# Fitting a nanobody to Aspergillus profilin

How does a binder grip a surface where charged and oily side chains lie close together? This site on Aspergillus profilin mixes acidic groups, a few basic ones and hydrophobic patches across strands, loops and helices. Covering a charge costs it its water, so a binder generally has to supply polar partners while also fitting the nonpolar surface.

Target sequence: MNANGAVDHLVTQGFTRAAVYSVTAADFAAQGGDWQAGPSDIRLLIDGFSDPDNVVDRDFTINGSQYTLEVRDETLLYCPSDADTILFAHKNGESIVLGEFIVGALSLKEAELNIKEVAYVMATKRP

Starting nanobody (VHH): DVQLQASGGGSVQAGGSLRLSCVASQNVFNGYSAGWYRQVPGSQRERVALISNGRPRYAGSVEGRFTISRDNAKNSIYLQMNNLKPEDSAVYYCRALSRYMYWGQGTQVTVSS

Structure prediction before any mutation:
Amino acid sequence: MNANGAVDHLVTQGFTRAAVYSVTAADFAAQGGDWQAGPSDIRLLIDGFSDPDNVVDRDFTINGSQYTLEVRDETLLYCPSDADTILFAHKNGESIVLGEFIVGALSLKEAELNIKEVAYVMATKRP
Amino acid sequence: DVQLQASGGGSVQAGGSLRLSCVASQNVFNGYSAGWYRQVPGSQRERVALISNGRPRYAGSVEGRFTISRDNAKNSIYLQMNNLKPEDSAVYYCRALSRYMYWGQGTQVTVSS
């Protein structure tokens, strides 16, 4: 599954918007659902994987909404907005897979499983 | 359907204390996170205190004065607010991040100088 397939799958599964970014360049490889994010906001999100204490409680803007890193799993960041949307970010080697969804459209567990599956398939199908 | 009921607000003089309680109709506070937010009319909600992975975190403006706690047996979280200041006046909302994101209806805190 390439980056465009990953984004299309996430949107089909109920994410409002999705994107794949390169960790190194902080530049998108694919996007869906009218994705908008600045490079500095994406860099802050990427830093959440390696330096989460410096990122927690800092606001960042994705798709016009303010998000905060709130919960961290080993490879997954859970970033609720100040409203009813949640942003998930999953690190996949040199890429991050991002998905934004509305509370009620997906459960957190459904969103977690979907984004992890997509990230796994991307990693195992190519160098 | 999950309901969160926040209570314990009221009026207090600056320097005083209040303890907020939030009771959930189901076990939702042992999920991903649980916390307290506050909102002044015309402003966005502000995160005040949060428990995630059993670790409390606080906004810088309340650190050292507020303490969040959780009682899973009672499906409840609490906010102990000490040394209250007029700028702490707001509606306080509890929230659980579990299967979904659940909000309480809020409880008013008013701190007079």

Every structure and binding effect here is calculated, and none has been measured. Residues are numbered sequentially along each chain, without an antibody numbering scheme. Each candidate carries replacements in the binder and is compared with the working design, the best one so far.

## The three binding loops

What does R55->D do in CDR2? Computed binding goes down sharply. The binder's arginine only grazes the target's D53, and with aspartate there the complex cannot be modelled with confidence. Putting one acid near another may be the trouble in this starting arrangement.

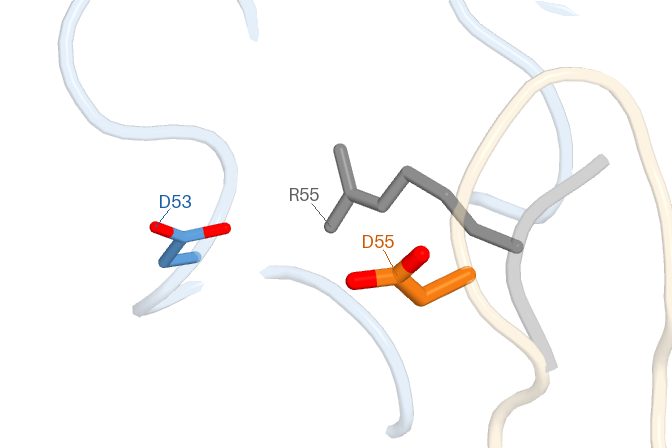
R55->D overlaid on the earlier pose near the target's D53, with the old side chain gray, the new one orange and target residues blue. Only one of the repeated predictions is pictured each time, with dashes for its possible hydrogen bonds; the text counts only contacts that most of the models share.

How does S98->R fare in CDR3? It is a much poorer predicted binder. The serine makes only glancing contact with the target's L108, and the arginine version has no reliable placement. That slight contact does not explain so large a loss.

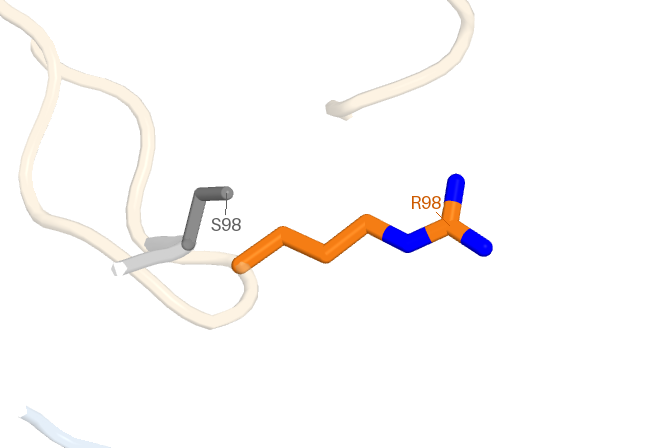
S98->R, with no target residue close enough to be drawn.

What about Y32->S + Y100->T? The candidate is expected to be a far weaker binder. In CDR1, Y32 lies against the target's Y78 and L108 and hydrogen-bonds to its E112, while CDR3's Y100 covers the target's G104, L106 and S107. With both rings gone, no convincing complex emerges. Lost contact surface is a likely cause, though the two replacements cannot be judged separately.

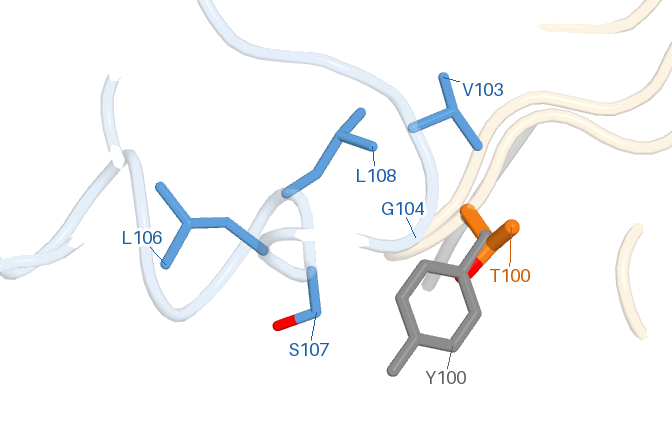
Y100->T overlaid on the earlier pose beside the target's V103, G104 and L106 to L108.

## CDR2 and the middle of CDR3

What follows from L50->F + R99->E? Computed binding goes up greatly, and this becomes the working design. In CDR2, phenylalanine rests against the target's E70 as leucine did. In CDR3, glutamate keeps the backbone hydrogen bond to the target's L108 and adds contact with its S107.

Other contacts shift too. The binder's Y32 trades the target's Y78 for L77, and its Y100 leaves the target's L106. Binder S33 settles against the target's E70, and framework R47 gains a hydrogen bond to the backbone of target L69. A broader side chain at 50 may improve the fit, and an acid at 99 may suit the target's nearby K109, but neither can take the credit alone.

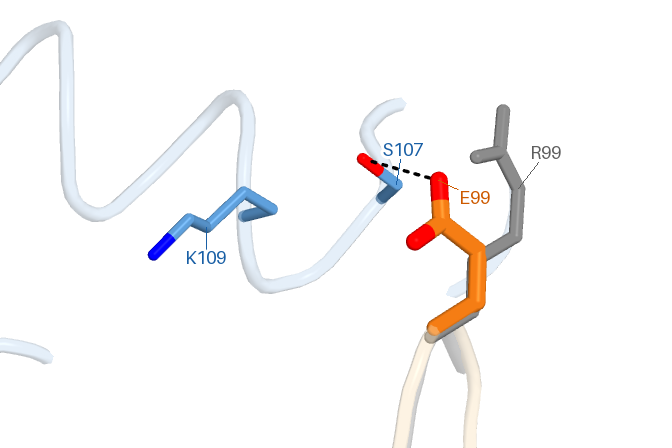
R99->E beside the target's S107 and K109.

How does R55->D behave in this background? It is a better predicted binder and becomes the working design, now carrying L50->F + R55->D + R99->E. Here the binder's R55 forms a salt bridge with the target's D53 but also sits near the target's positive R72. Aspartate gives up the bridge and only brushes R72, while binder S52 gains a hydrogen bond to that arginine and binder N53 leans on it. The binder's R57 also bonds to the backbone of target D53.

Relieving repulsion plausibly lets CDR2 close around R72. The starting design shows no such repulsion, which may be why the same replacement has the opposite effect there.

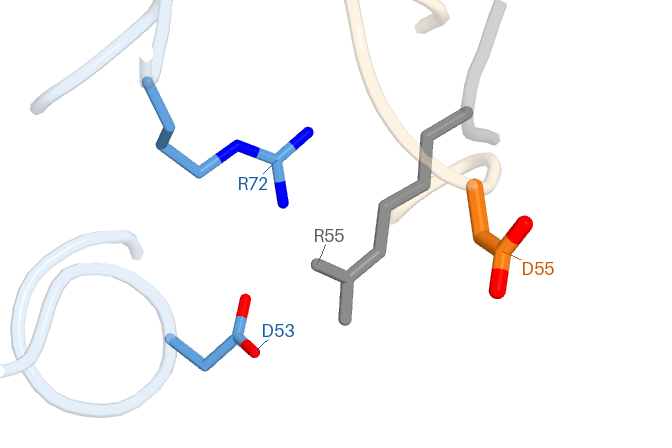
R55->D with the target's D53 and R72.

What happens with S52->R in CDR2? Computed binding falls steeply, and the binding position becomes uncertain. The serine hydrogen-bonds to the target's E70 backbone and to its R72. Arginine probably crowds this spot and brings positive charge back beside R72.

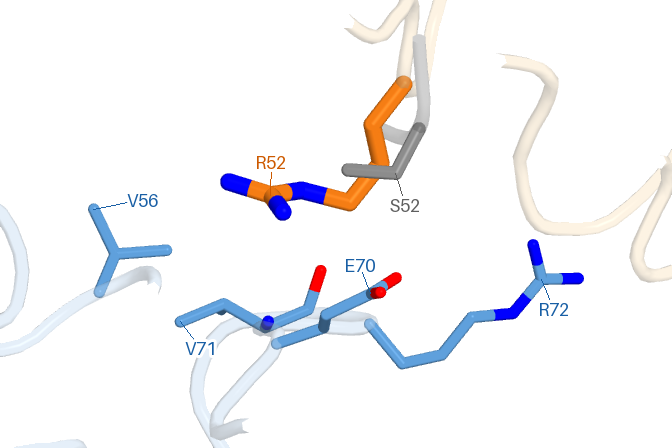
S52->R among the target's V56, E70, V71 and R72.

## Around the target's central strands

Where does R95->K, at the base of CDR3, lead? The result is expected to be a much weaker binder. Lysine keeps the salt bridge to the target's E70, and binder L97 gains contact with target L108. However, binder Y32 loses the target's F88, S33 no longer lies against E70, and S52 loses its bond to R72. Arginine's longer reach and flat, multi-donor tip may set the spacing for these other contacts in a way that charge alone cannot.

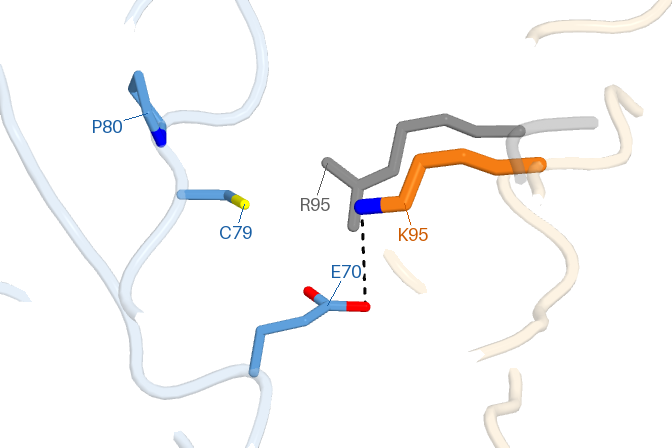
R95->K near the target's E70, C79 and P80.

What is the effect of F50->M + G54->I in CDR2? The pair gives a far poorer predicted binder, with no dependable model of the complex. In the working design, F50 spans the target's V56 and E70, and G54 just reaches its R72. Methionine lacks the flat ring, and isoleucine restricts a backbone that glycine leaves flexible. Either could be responsible.

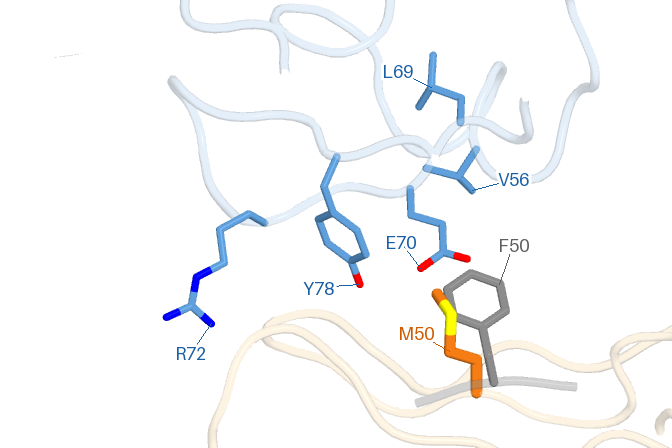
F50->M with the target's V56, L69, E70, R72 and Y78.

And S98->T? Computed binding drops a long way. The serine still scarcely meets the target's L108, yet one added methyl group leaves the placement in doubt. Since arginine also fares badly here, CDR3 may need a small, unbranched residue to hold its shape, although the contacts cannot show this.

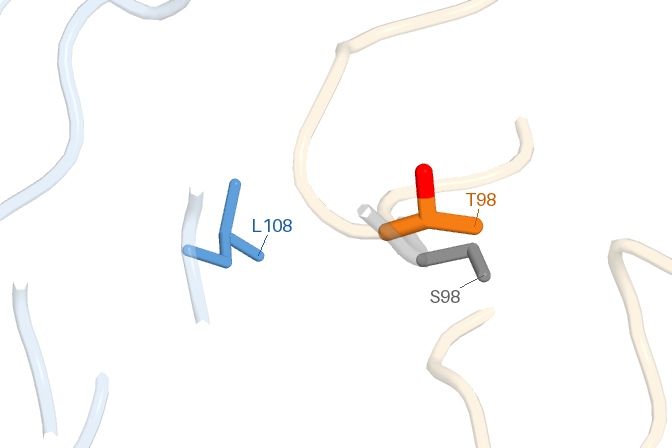
S98->T overlaid on the earlier pose near the target's L108.

What comes of R95->I + L97->W in CDR3? This is expected to be a far weaker binder, and no trustworthy arrangement is found. Isoleucine cannot make R95's salt bridge to the target's E70. Tryptophan may also be too large for the place where L97 fits against the target's E70 and I86, but the two effects are inseparable here.

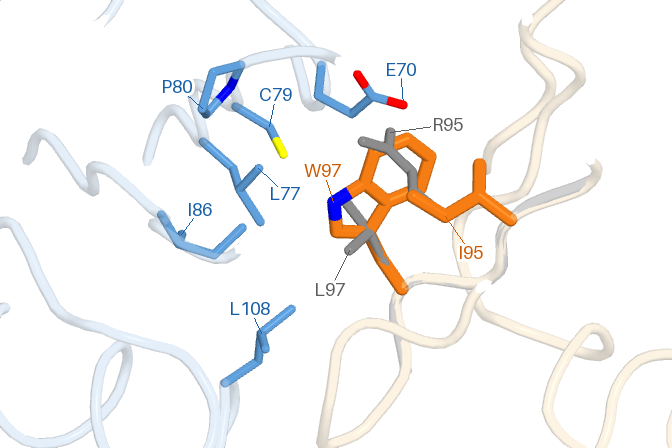
R95->I + L97->W amid the target's E70, L77, C79, P80, I86 and L108.

How does F50->Y + M101->V turn out? It makes a much poorer predicted binder. Tyrosine stays against the target's E70 but loses its V56. In CDR3, methionine reaches the target's D84, I86 and V103, whereas the shorter valine reaches only V103. Binder L97 gains the target's L108, but framework Y37 loses the target's S81, and binder S52 and N53 lose contacts with its R72. The interface appears to loosen at several points, through either replacement or both.

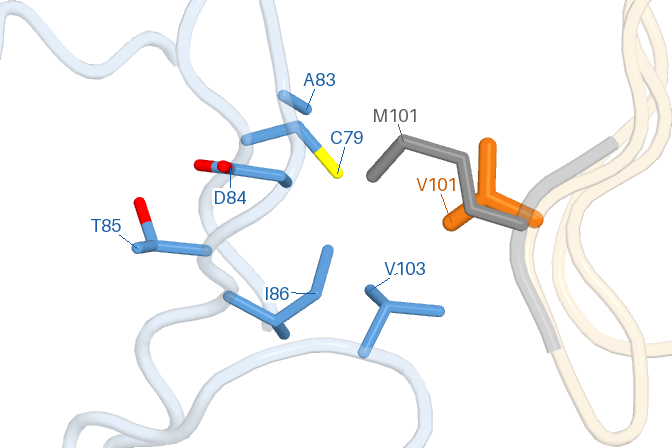
M101->V beside the target's C79, A83 to I86 and V103.

## CDR3 and CDR1 by the target's helix

What does S98->F + E99->Q change? Computed binding goes down heavily, and the complex is no longer well defined. Phenylalanine adds bulk where the serine hardly touches the target's L108, while glutamine removes the charge from the residue whose backbone bonds to L108. Earlier candidates make position 98 a suspect without clearing position 99.

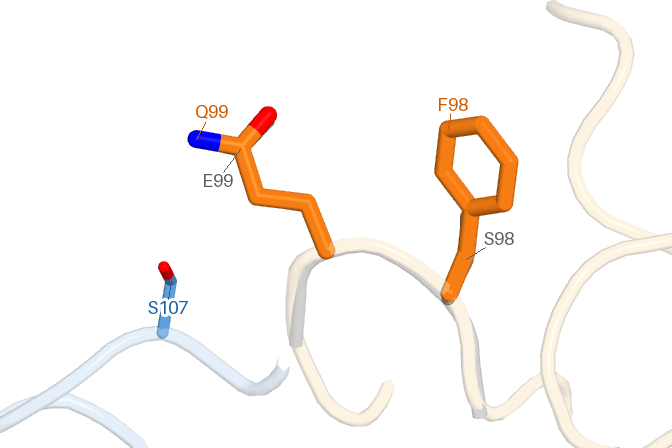
S98->F + E99->Q near the target's S107.

What about E99->M alone? The candidate is expected to be a much weaker binder and has no assured placement. Methionine could in principle make the same backbone hydrogen bond to the target's L108, so the contacts leave this unexplained. Glutamate's charge or polarity may matter, even though it forms no salt bridge.

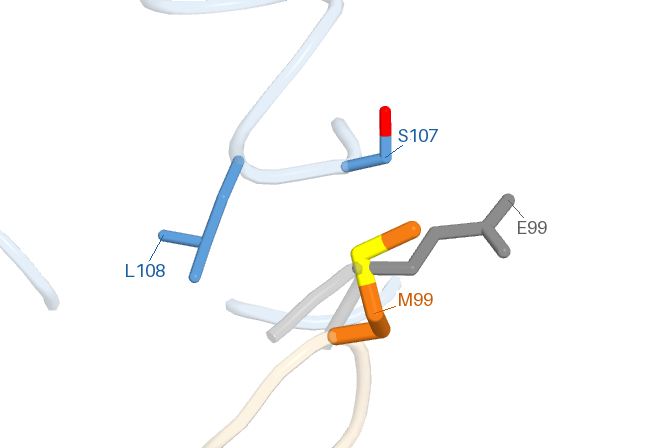
E99->M beside the target's S107 and L108.

How do Y32->K + S98->F perform together? They yield a far poorer predicted binder, without a credible bound structure. In the working design, Y32 nestles among the target's V71, L77, F88, L108 and E112, hydrogen-bonding to the last. Lysine might pair with E112 but would put a charge into mostly oily surroundings. The accompanying replacement at 98 prevents a verdict on lysine itself.

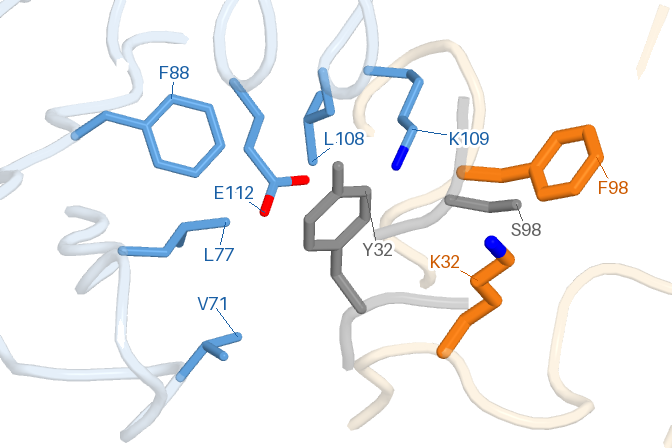
Y32->K + S98->F overlaid on the earlier pose with the target's V71, L77, F88, L108, K109 and E112.

## CDR2 and the base of CDR3

What results from D55->S + R95->K? Computed binding is much lower, and the docking becomes unreliable. Serine removes a negative charge at the edge of the target's R72, while lysine alters the partner of its E70. R95->K already costs a great deal alone, so this says little about serine.

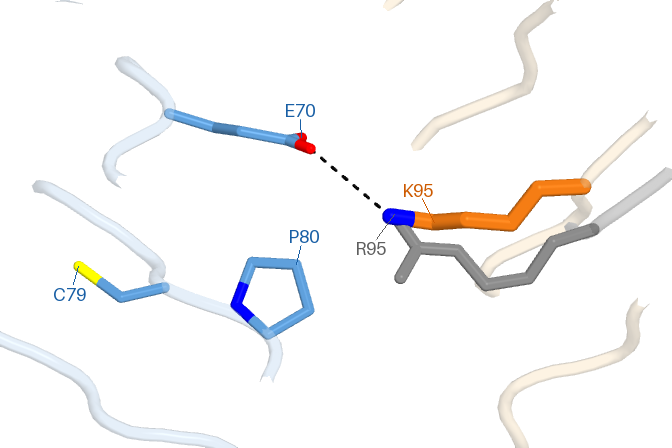
R95->K with the target's E70, C79 and P80.

What does Y58->D do in CDR2? It is expected to be a far weaker binder, with its position on profilin unresolved. The tyrosine only skims the target's D57. Aspartate might repel that acid, or the ring might support the nanobody's own structure; the contacts do not settle it.

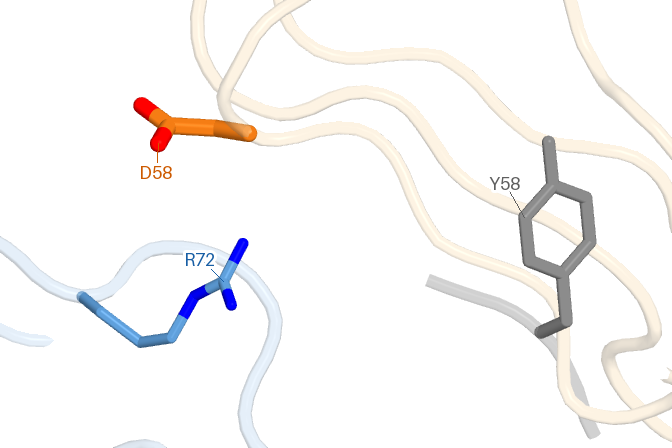
Y58->D overlaid on the earlier pose, with the target's R72.

How does R95->L fare? Computed binding declines sharply, and no secure fit is found. Leucine cannot replace the salt bridge to the target's E70 and probably leaves that covered acid short of partners. Together with the lysine result, this suggests that both charge and shape count at 95.

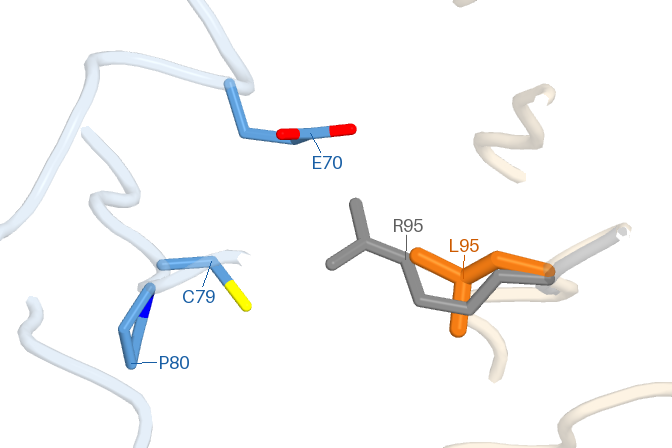
R95->L beside the target's E70, C79 and P80.

## What this surface asks of a binder

The best design overall carries L50->F + R55->D + R99->E. It is a far better predicted binder than the start, and its interface is modelled with confidence.

Final sequence: DVQLQASGGGSVQAGGSLRLSCVASQNVFNGYSAGWYRQVPGSQRERVAFISNGDPRYAGSVEGRFTISRDNAKNSIYLQMNNLKPEDSAVYYCRALSEYMYWGQGTQVTVSS

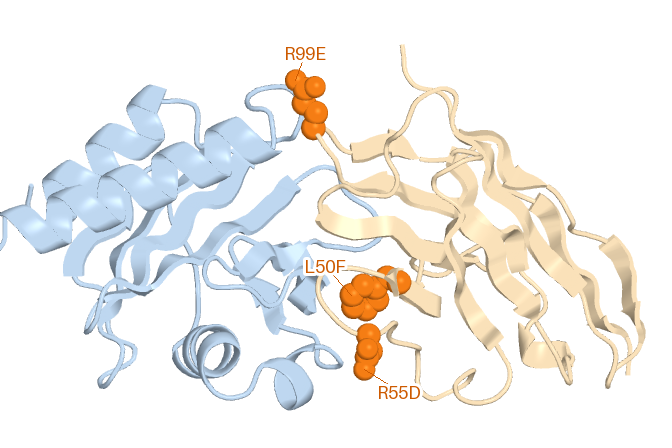
The final complex, with profilin pale blue, the nanobody pale orange and the side chains that differ from the start as orange spheres.

The predictions favor surrounding the target's E70 with polar partners: salt bridges from binder R47 and R95, and hydrogen bonds from S33 and Y37. Position 95 does best as arginine, while the framework residues are untested.

They also favor keeping the binder's aromatic Y32 in the hydrophobic patch beside the target's E112, F50 over the target's V56 and E70, and L97, Y100 and M101 along the surface around the target's I86 and V103. Evidence for these comes from contacts and paired replacements, so their individual worth is uncertain.

Near the target's R72, the predictions favor a small hydrogen-bonding serine at binder position 52 and, once F50 and E99 are present, aspartate at 55. They prefer serine at 98, glutamate at 99 and tyrosine at 58, despite sparse side-chain contacts. They argue against extra positive charge beside R72, more bulk at 98, an oily residue at 95, and assuming that a lightly touching position is free to change.